Antibody Fv designs against a bacterial RloB domain-containing protein

The target is a bacterial protein containing an RloB domain, and the sequence used may be only one domain of it.

Target sequence: MARKAKQPRGKKMNPTFFVFCEGKTEAAYIDLLRRSFRVPVEIIARVSDSNISQPYIDRCKRDRFTTSDDKTFLMFDLDVPGMLERLRKIKDAVLLLSNPSIEYWFLLHYKDTNKELSSAECLAMLKGIDADYQKGVFSTAMKKVLIDAIEEAAKRAKTKETYTNPSSTIHLLTDEITAVKR

Starting Fv: VH: QVQLVQSGAEVKETGESLNISCKVSGNTKSSNSFSWVRQMPGNGLEWMGRIATYGSSINYRPSFQGHVTISADKSTSTAYLQWRSLKASDTAMYYCARRVRMSLKSSEGAANVYIWGQGTMVTVSS VL: EIVMTQSPLTLPVTPGAPASISCRSSQSLSGLTVNKFLDWYLQKPGQSPQLLIYLGSNLLSGVPDRFSGSGSGTDFTLKISRVEAEDVGVYYCMQRLSGYDFGQGTRLEIK

Backbone model:
């Protein structure tokens, strides 16, 4: 039999995406994605203070129904020393890391930039684009951009050297979400 | 073409202060980050620390923390390495290195690589 | 800090013969892509270090194609298919996953 054209991925079971977050901005962004894509995807966001670890993640997952299709994501900023080394020790988790911060991922929705930036500079640039931006609060205009330009942001992110300033791997989650919608 | 020009060789005595510099010439579009690397006579390369001029971020190897000070002047694109009080063991060649972005031929993306200055020889006598 | 260990430390080679330099890291330098967080440098006598290979296997423009880099995880290799006199110097691997750490160097000599 000749190789047939691959159908779009078969029907996905509704996996639980365990997304462990650094702060409220990440949690608000994940909630925006969950609501806006309205796909058979359950995204569980947890704000983790400072003690992300394998035992902590394992405990959180024991309290929930899980399947072999579930995925674990760690969404963190790389603006502090030692975070990368700590996070890479965690097994079976996809690292959603933004250098310097998640605001760089948001900037990629508006423009392609390779400029080395601090977290404060990323925040200032976002406020220059949308004066109403505040950490953890998205304006109506910004929500629309974060959804409409999500694939373009992912394309831009894939051109960056992973983990260095500037970069983001949040596209590893958003590609999963947009693939389910397809 | 980006080039790094370091200040000239220094002959000093133990206890003296020293400030050596590294100036970027040419057009750099994506990064203002500098690193300093020590090479003691007859020995290998040893990363000392890094400064990102846009982020005011400075990272030292622990063995150099408190002994040297790394700084930069954004307006002149110049990085500095300073000692308040030199030791004989500070006798070494000192290189600065600046991060530049390069496109990857075999994949989408880029790499952040370093280009190096010519070195500054520092000789400290007791 | 990631410990980088090179071998051999001295490598005498007959002109035209191949050469191979090993670099091992105390932590994996592999990431999300085929690119590895390891670079190779050559320091010729009296000169500053020159980049040869970046991110494991990417040859810098202008470096002869007789140089190649390979490896993943904690084990990496620089190969020179046919050593020439101009290749004399000290070769360093450097990790750049977390900070920057160099190997001890491998001094290549023509015998």
């Amino acid at each position: 039999m000749a190789r047939k054209a691959k159908q779009p991925r078969g029907k996905k079971m509704n996996p639980t995406f365990f997304v462990f977050c650094e702060g409220k901005t990440e949690a608000a962004y994940i909630d925006l994605l969950r609501r806006s894509f309205r796909v058979p995807v359950e995204i569980i966001a947890r704000v983790s203070d400072s003690n992300i670890s394998q035992p902590y993640i394992d405990r959180c997952k024991r309290d929930r129904f899980t399947t072999s299709d579930d995925k674990t994501f760690l969404m963190f900023d790389l603006d502090v020393p030692g975070m990368l080394e700590r996070l890479r020790k965690i097994k079976d988790a996809v690292l959603l890391l933004s250098n310097p911060s998640i605001e760089y991922w948001f900037l990629l929705h508006y423009k392609d930039t390779n400029k080395e930036l601090s977290s404060a500079e990323c925040l200032a640039m976002l406020k220059g684009i949308d004066a109403d931006y505040q950490k953890g609060v998205f304006s109506t205009a910004m929500k629309k951009v974060l959804i409409d330009a999500i694939e373009e942001a992912a394309k831009r992110a894939k051109t960056k050297e992973t983990y260095t300033n500037p970069s983001s791997t949040i596209h590893l989650l958003t590609d999963e979400i947009t693939a389910v919608k397809r | 073409q980006v080039q790094l020009v370091q200040s000239g060789a220094e002959v000093k005595e133990t206890g003296e202060s020293l400030n050596i510099s590294c100036k970027v010439s040419g057009n750099t579009k994506s990064s203002n980050s500098f690193s300093w690397v020590r090479q003691m006579p007859g020995n290998g390369l040893e990363w000392m620390g890094r400064i990102a001029t846009y982020g005011s971020s400075i990272n030292y190897r622990p063995s150099f923390q408190g002994h040297v000070t790394i700084s930069a002047d954004k307006s002149t694109s110049t990085a500095y390495l300073q000692w308040r009080s030199l030791k004989a063991s500070d006798t070494a060649m000192y290189y600065c290195a600046r991060r530049v972005r390069m496109s990857l031929k075999s994949s989408e993306g880029a790499a952040n690589v370093y280009i190096w200055g010519q070195g500054t020889m520092v000789t400290v006598s007791s | 800090e990631i410990v980088m260990t090179q071998s051999p430390l001295t490598l005498p080679v007959t002109p035209g013969a191949p050469a191979s330099i090993s670099c091992r890291s105390s932590q994996s330098l592999s990431g999300l892509t085929v690119n590895k967080f390891l670079d190779w440098y050559l320091q010729k006598p009296g000169q500053s270090p020159q980049l040869l290979i970046y991110l494991g296997s990417n040859l810098l423009s202008g470096v002869p194609d007789r140089f190649s880099g390979s490896g993943s995880g904690t084990d990496f290799t620089l190969k020179i298919s046919r050593v020439e006199a101009e290749d004399v110097g000290v070769y360093y691997c450097m990790q750049r996953l977390s900070g920057y750490d160099f190997g001890q160097g491998t001094r290549l000599e023509i015998k």

Binder residues carry the prefix H: (heavy) or L: (light) and are numbered sequentially along each chain, while target residues have no prefix. The site spans a helix bearing L84, E85 and R88, a loop around N114 and E116, and the stretch from T159 to N165. At the start, H:R50 and H:R99 form salt bridges with E116, L:R96 pairs with E161, and the light chain also covers the helix. All structures and binding changes described here are computed, not measured in the lab. Each design is compared with its parent, the best design up to that point.

Design 1. L:G31D is predicted to be strongly deleterious. This CDR-L1 glycine only grazes R88, and although an aspartate could in principle pair with that arginine, the variant cannot be placed reliably on the target. The loop may need glycine's flexibility beside L:S30, whose backbone hydrogen-bonds to R88.

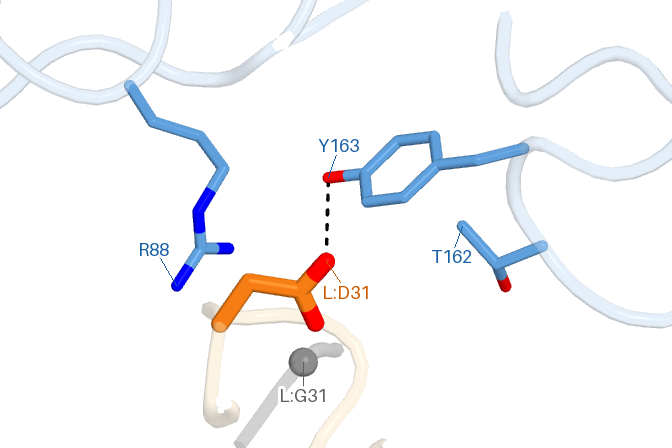
L:G31D near R88, T162 and Y163, with the old side chain in gray, the new one in orange and target residues in blue. Only one of the repeated predictions is pictured each time, with dashes for its possible hydrogen bonds; a bond that most other predictions lack is treated as absent in the text.

Design 2. With H:G109R, predicted affinity is much lower. The CDR-H3 glycine lies at the edge of K158 and T159, and the arginine variant has no dependable binding mode. No new contacts are available to show why this parent rejects it.

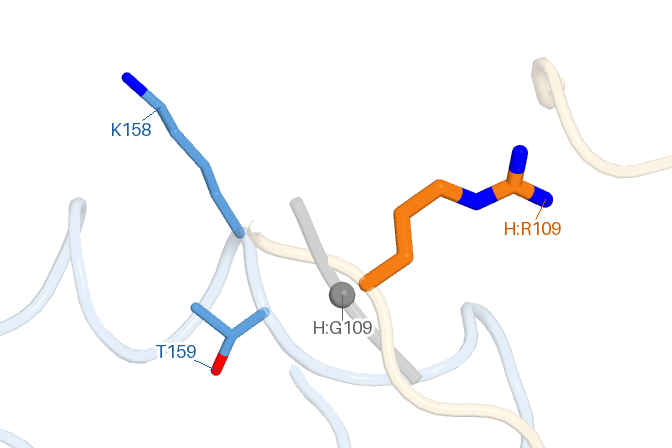
H:G109R laid onto the parent's pose, beside K158 and T159.

Design 3. H:A52N is predicted to be neutral. In CDR-H2, the asparagine rests against E116 as the alanine does, and its amide adds no hydrogen bond to the target. The bond from H:S31 to E116 disappears with little apparent net cost. The mutation is not kept.

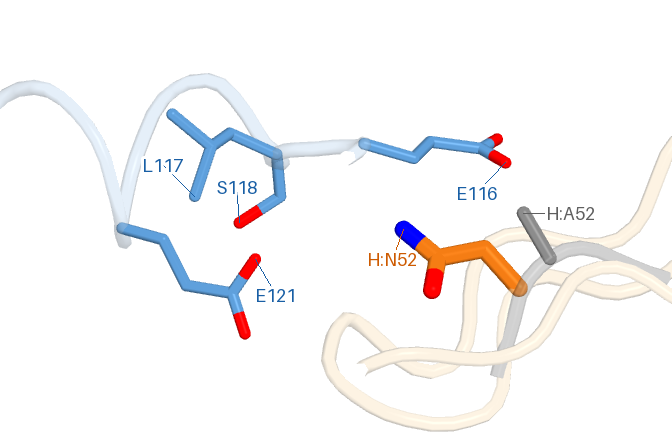
H:A52N with E116, L117, S118 and E121.

Design 4. H:S31N, H:S33R and H:G55S together come out far behind in the prediction. In the parent's CDR-H1, H:S31 hydrogen-bonds to E116 and H:S33 brushes it, while H:G55 in CDR-H2 has no stable contact. The variant's position is uncertain. Another arginine could crowd the area around E116, but no single mutation can be blamed.

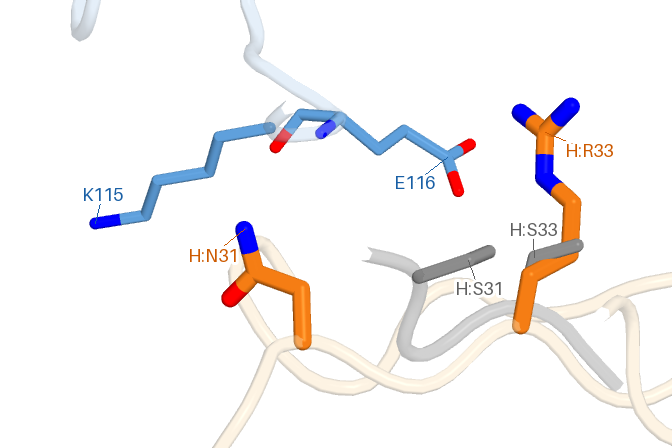
H:S33R and H:S31N laid onto the parent's pose, near K115 and E116.

Design 5. H:Y54S makes the modelled interface deteriorate sharply. This CDR-H2 tyrosine has no persistent contact with the target, yet the serine variant loses any well-defined fit. The contacts do not explain the result.

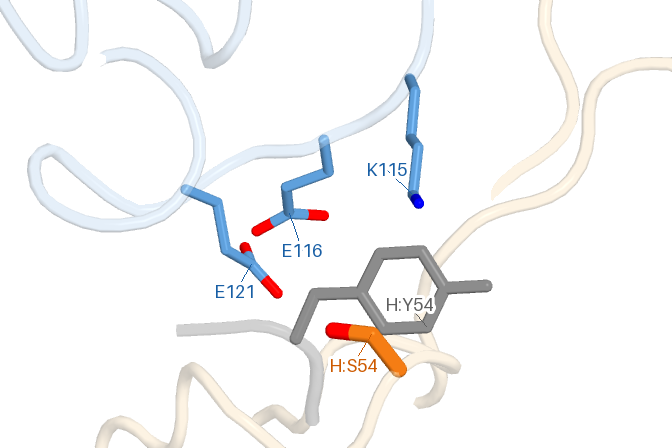
H:Y54S with K115, E116 and E121.

Design 6. H:Y54N is expected to hurt badly. The complex is again poorly defined. Since both small polar replacements fare so poorly, the aromatic ring may support the shape of the binder's own loops.

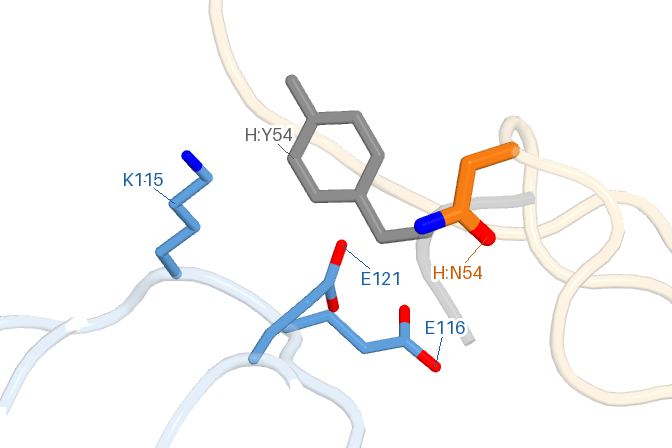
H:Y54N laid onto the parent's pose, near K115, E116 and E121.

Design 7. Predicted affinity falls steeply with H:N112F. This CDR-H3 asparagine hydrogen-bonds to T164 through its side chain and to E161 through its backbone. Phenylalanine offers no polar side-chain group, which may be why no convincing complex forms in the model.

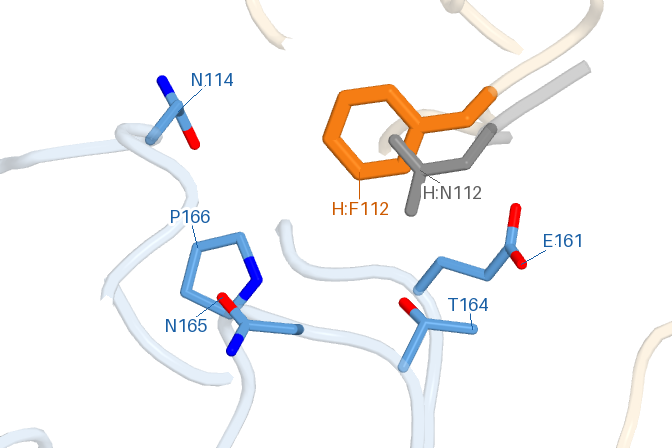
H:N112F among N114, E161, T164, N165 and P166.

Design 8. H:R101L comes out far behind in the prediction. The CDR-H3 arginine lies against N114 and close to the like-charged K160. Leucine would remove that repulsion, but the variant has no reliable placement, suggesting that arginine's reach or polarity matters more.

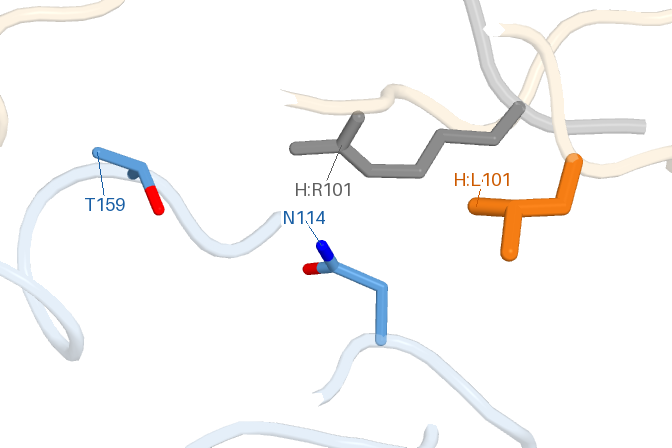
H:R101L beside N114 and T159.

Design 9. The combination of H:A110T, H:N112Y and L:T33Y is predicted to be beneficial. H:T110 keeps the alanine's backbone-to-backbone hydrogen bond with T159. H:Y112 retains the backbone bond to E161 and trades the bond to T164 for packing on E161 and T164 and a hydrogen bond to the N114 backbone. Its hydroxyl may supply what phenylalanine lacks. In CDR-L1, L:Y33 reaches H171 with a hydrogen bond, where the shorter threonine has no lasting contact. The credit cannot be divided, and all three mutations pass into the new parent.

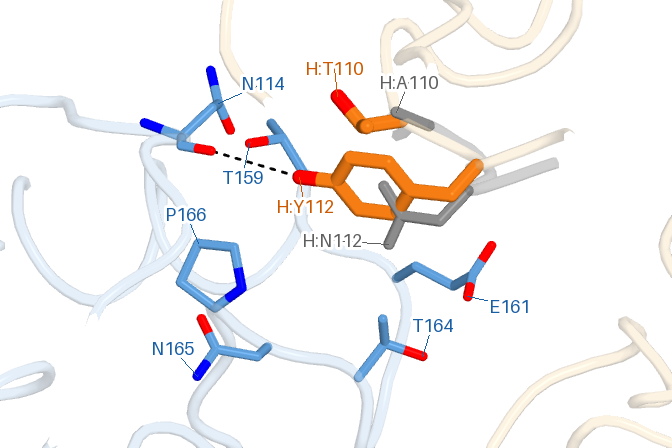
H:N112Y and H:A110T with N114, T159, E161, T164, N165 and P166.

Design 10. H:E108D leaves predicted affinity about the same. Both acidic residues only skim T159 from CDR-H3, so shortening the side chain seems to forfeit little. The parent is retained.

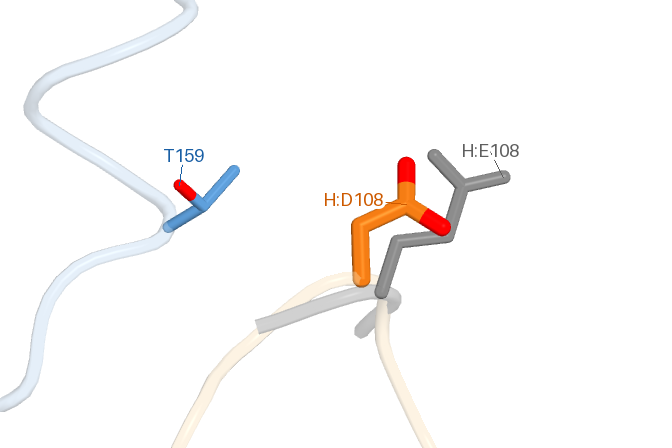
H:E108D next to T159.

Design 11. With H:G109F, H:Y112W and L:S98D, the modelled interface deteriorates severely. The variant has no trustworthy orientation. Phenylalanine adds bulk beside T159, and tryptophan cannot present tyrosine's hydroxyl to the N114 backbone. In CDR-L3, aspartate puts a negative charge where serine hydrogen-bonds to E85. Any of these could be responsible.

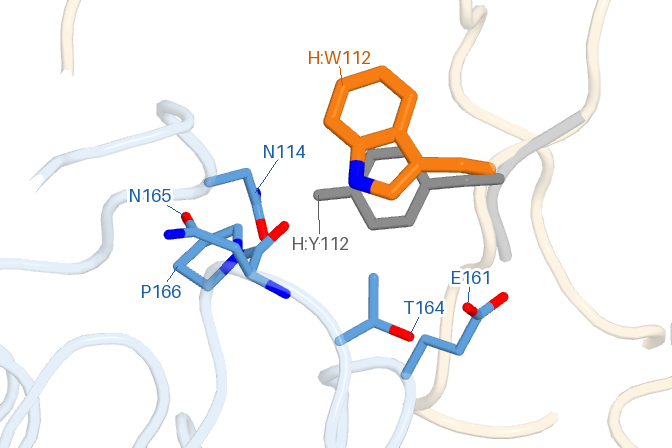
H:Y112W laid onto the parent's pose, among N114, E161, T164, N165 and P166.

Design 12. H:R101Y, L:L55V and L:L97Q are jointly predicted to be highly deleterious. All three alter packing residues: H:R101 on N114, L:L55 of CDR-L2 on E161, and L:L97 of CDR-L3 on L84, R88 and Y163. The model finds no settled arrangement. Polar glutamine may suit that partly hydrophobic patch poorly, but its effect is not isolated.

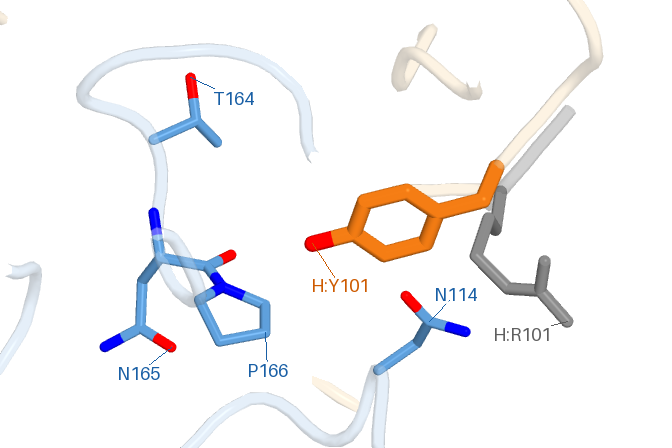
H:R101Y laid onto the parent's pose, near N114, T164, N165 and P166.

Design 13. H:A52S gives much lower predicted affinity. The alanine makes only glancing contact with E116 in this parent, yet serine leaves the binding mode unresolved. Asparagine is tolerated in the earlier parent, so neither size nor polarity offers a simple explanation.

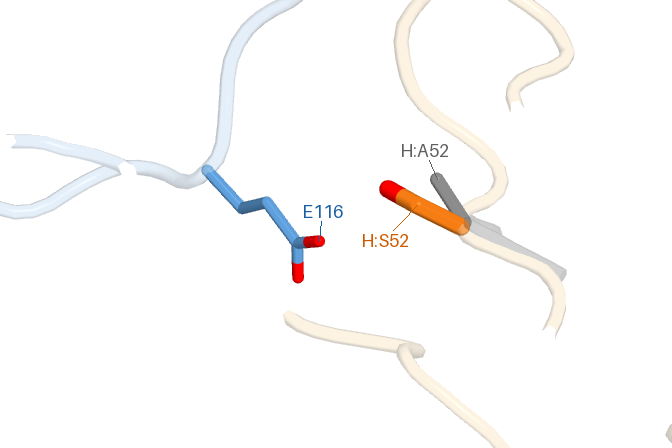
H:A52S laid onto the parent's pose, beside E116.

Design 14. H:Y112V is expected to hurt considerably. Valine lacks both the ring that lies on E161 and T164 and the hydroxyl that reaches N114, and the variant cannot be positioned with confidence. Together with the phenylalanine result, this suggests that hydrophobic packing alone is insufficient here.

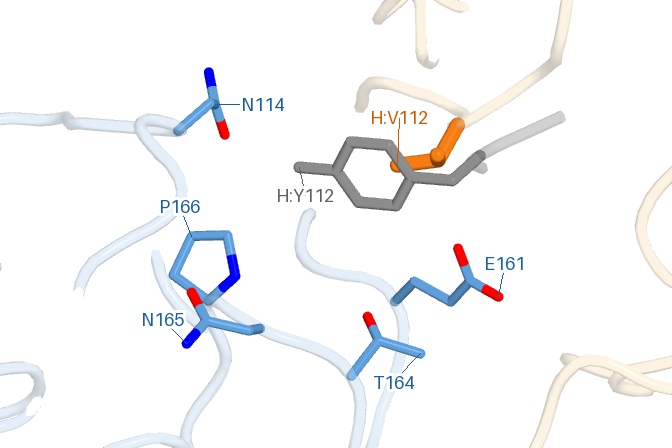
H:Y112V among N114, E161, T164, N165 and P166.

Design 15. With H:S30D, the modelled interface improves. The CDR-H1 serine has no consistent target contact, whereas aspartate packs against K115 and forms a backbone-to-backbone hydrogen bond with E116. H:N32 also gains a backbone bond to E116, and H:R99 packs against that glutamate again. Attraction to the lysine may draw the loop in, although no salt bridge appears. This design becomes the parent.

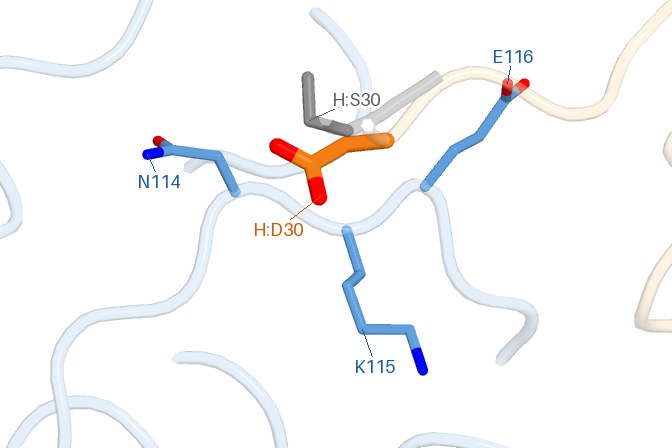
H:S30D with N114, K115 and E116.

Design 16. H:G109R comes out ahead in the prediction. Where glycine only grazes T159, the long arginine side chain donates a hydrogen bond to the K158 backbone, while L:L55 loses its packing on E161. The same mutation is strongly deleterious in the prediction for design 2, so the intervening mutations may position CDR-H3 to accommodate it. It is kept.

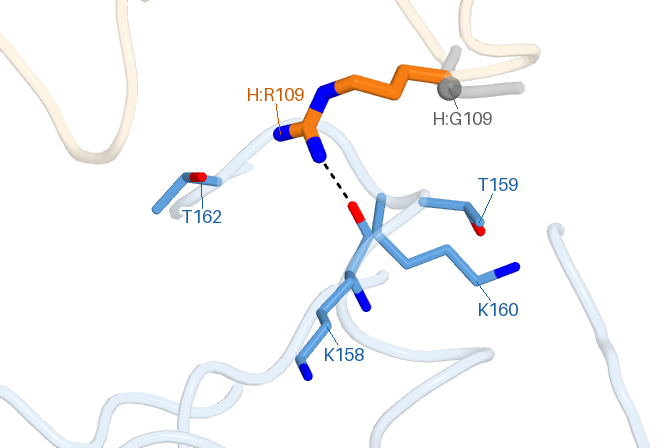
H:G109R with K158, T159, K160 and T162.

Design 16 is the best overall, with a confidently modelled interface and a predicted affinity far above that of the start. It carries H:S30D, H:G109R, H:A110T, H:N112Y and L:T33Y.

Final Fv: VH: QVQLVQSGAEVKETGESLNISCKVSGNTKDSNSFSWVRQMPGNGLEWMGRIATYGSSINYRPSFQGHVTISADKSTSTAYLQWRSLKASDTAMYYCARRVRMSLKSSERTAYVYIWGQGTMVTVSS VL: EIVMTQSPLTLPVTPGAPASISCRSSQSLSGLYVNKFLDWYLQKPGQSPQLLIYLGSNLLSGVPDRFSGSGSGTDFTLKISRVEAEDVGVYYCMQRLSGYDFGQGTRLEIK

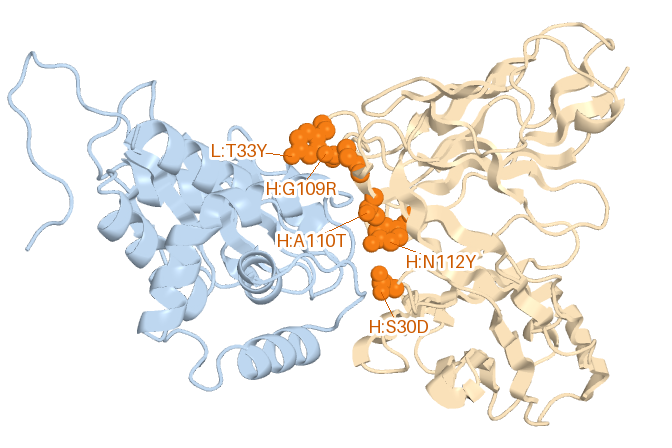
The final complex, with the target in pale blue, the binder in pale orange and side chains that differ from the start as orange spheres.

The predictions favor a binder that meets the target's glutamates with arginines: H:R50 and H:R99 at E116, and L:R96 at E161. Backbone hydrogen bonds add to these, from CDR-H1 to E116, from H:T110 to T159, and from L:S28 and L:S30 to R88. Hydrophobic side chains cover the remaining surface, with L:L97 on L84, R88 and Y163, L:F37 on E161 and Y163, and L:L32 on T162 and L172. E85 takes polar partners, finally L:Q27 and the backbone of L:E1.

Among the mutated positions, the predictions favor aspartate at H:30 beside K115, and arginine at H:109 toward the K158 backbone, though the latter is supported only with the other kept mutations present. Tyrosines at H:112 and L:33 belong to the favored combination. The final model keeps the bond from L:Y33 to H171 and the packing of H:Y112, but not its bond to N114.

The predictions disfavor purely nonpolar side chains at H:112, leucine at H:101, aspartate at L:31, serine at H:52 and small polar replacements for H:Y54. The last three positions have little or no direct contact with the target, so a sparse contact pattern does not make a position safe to change.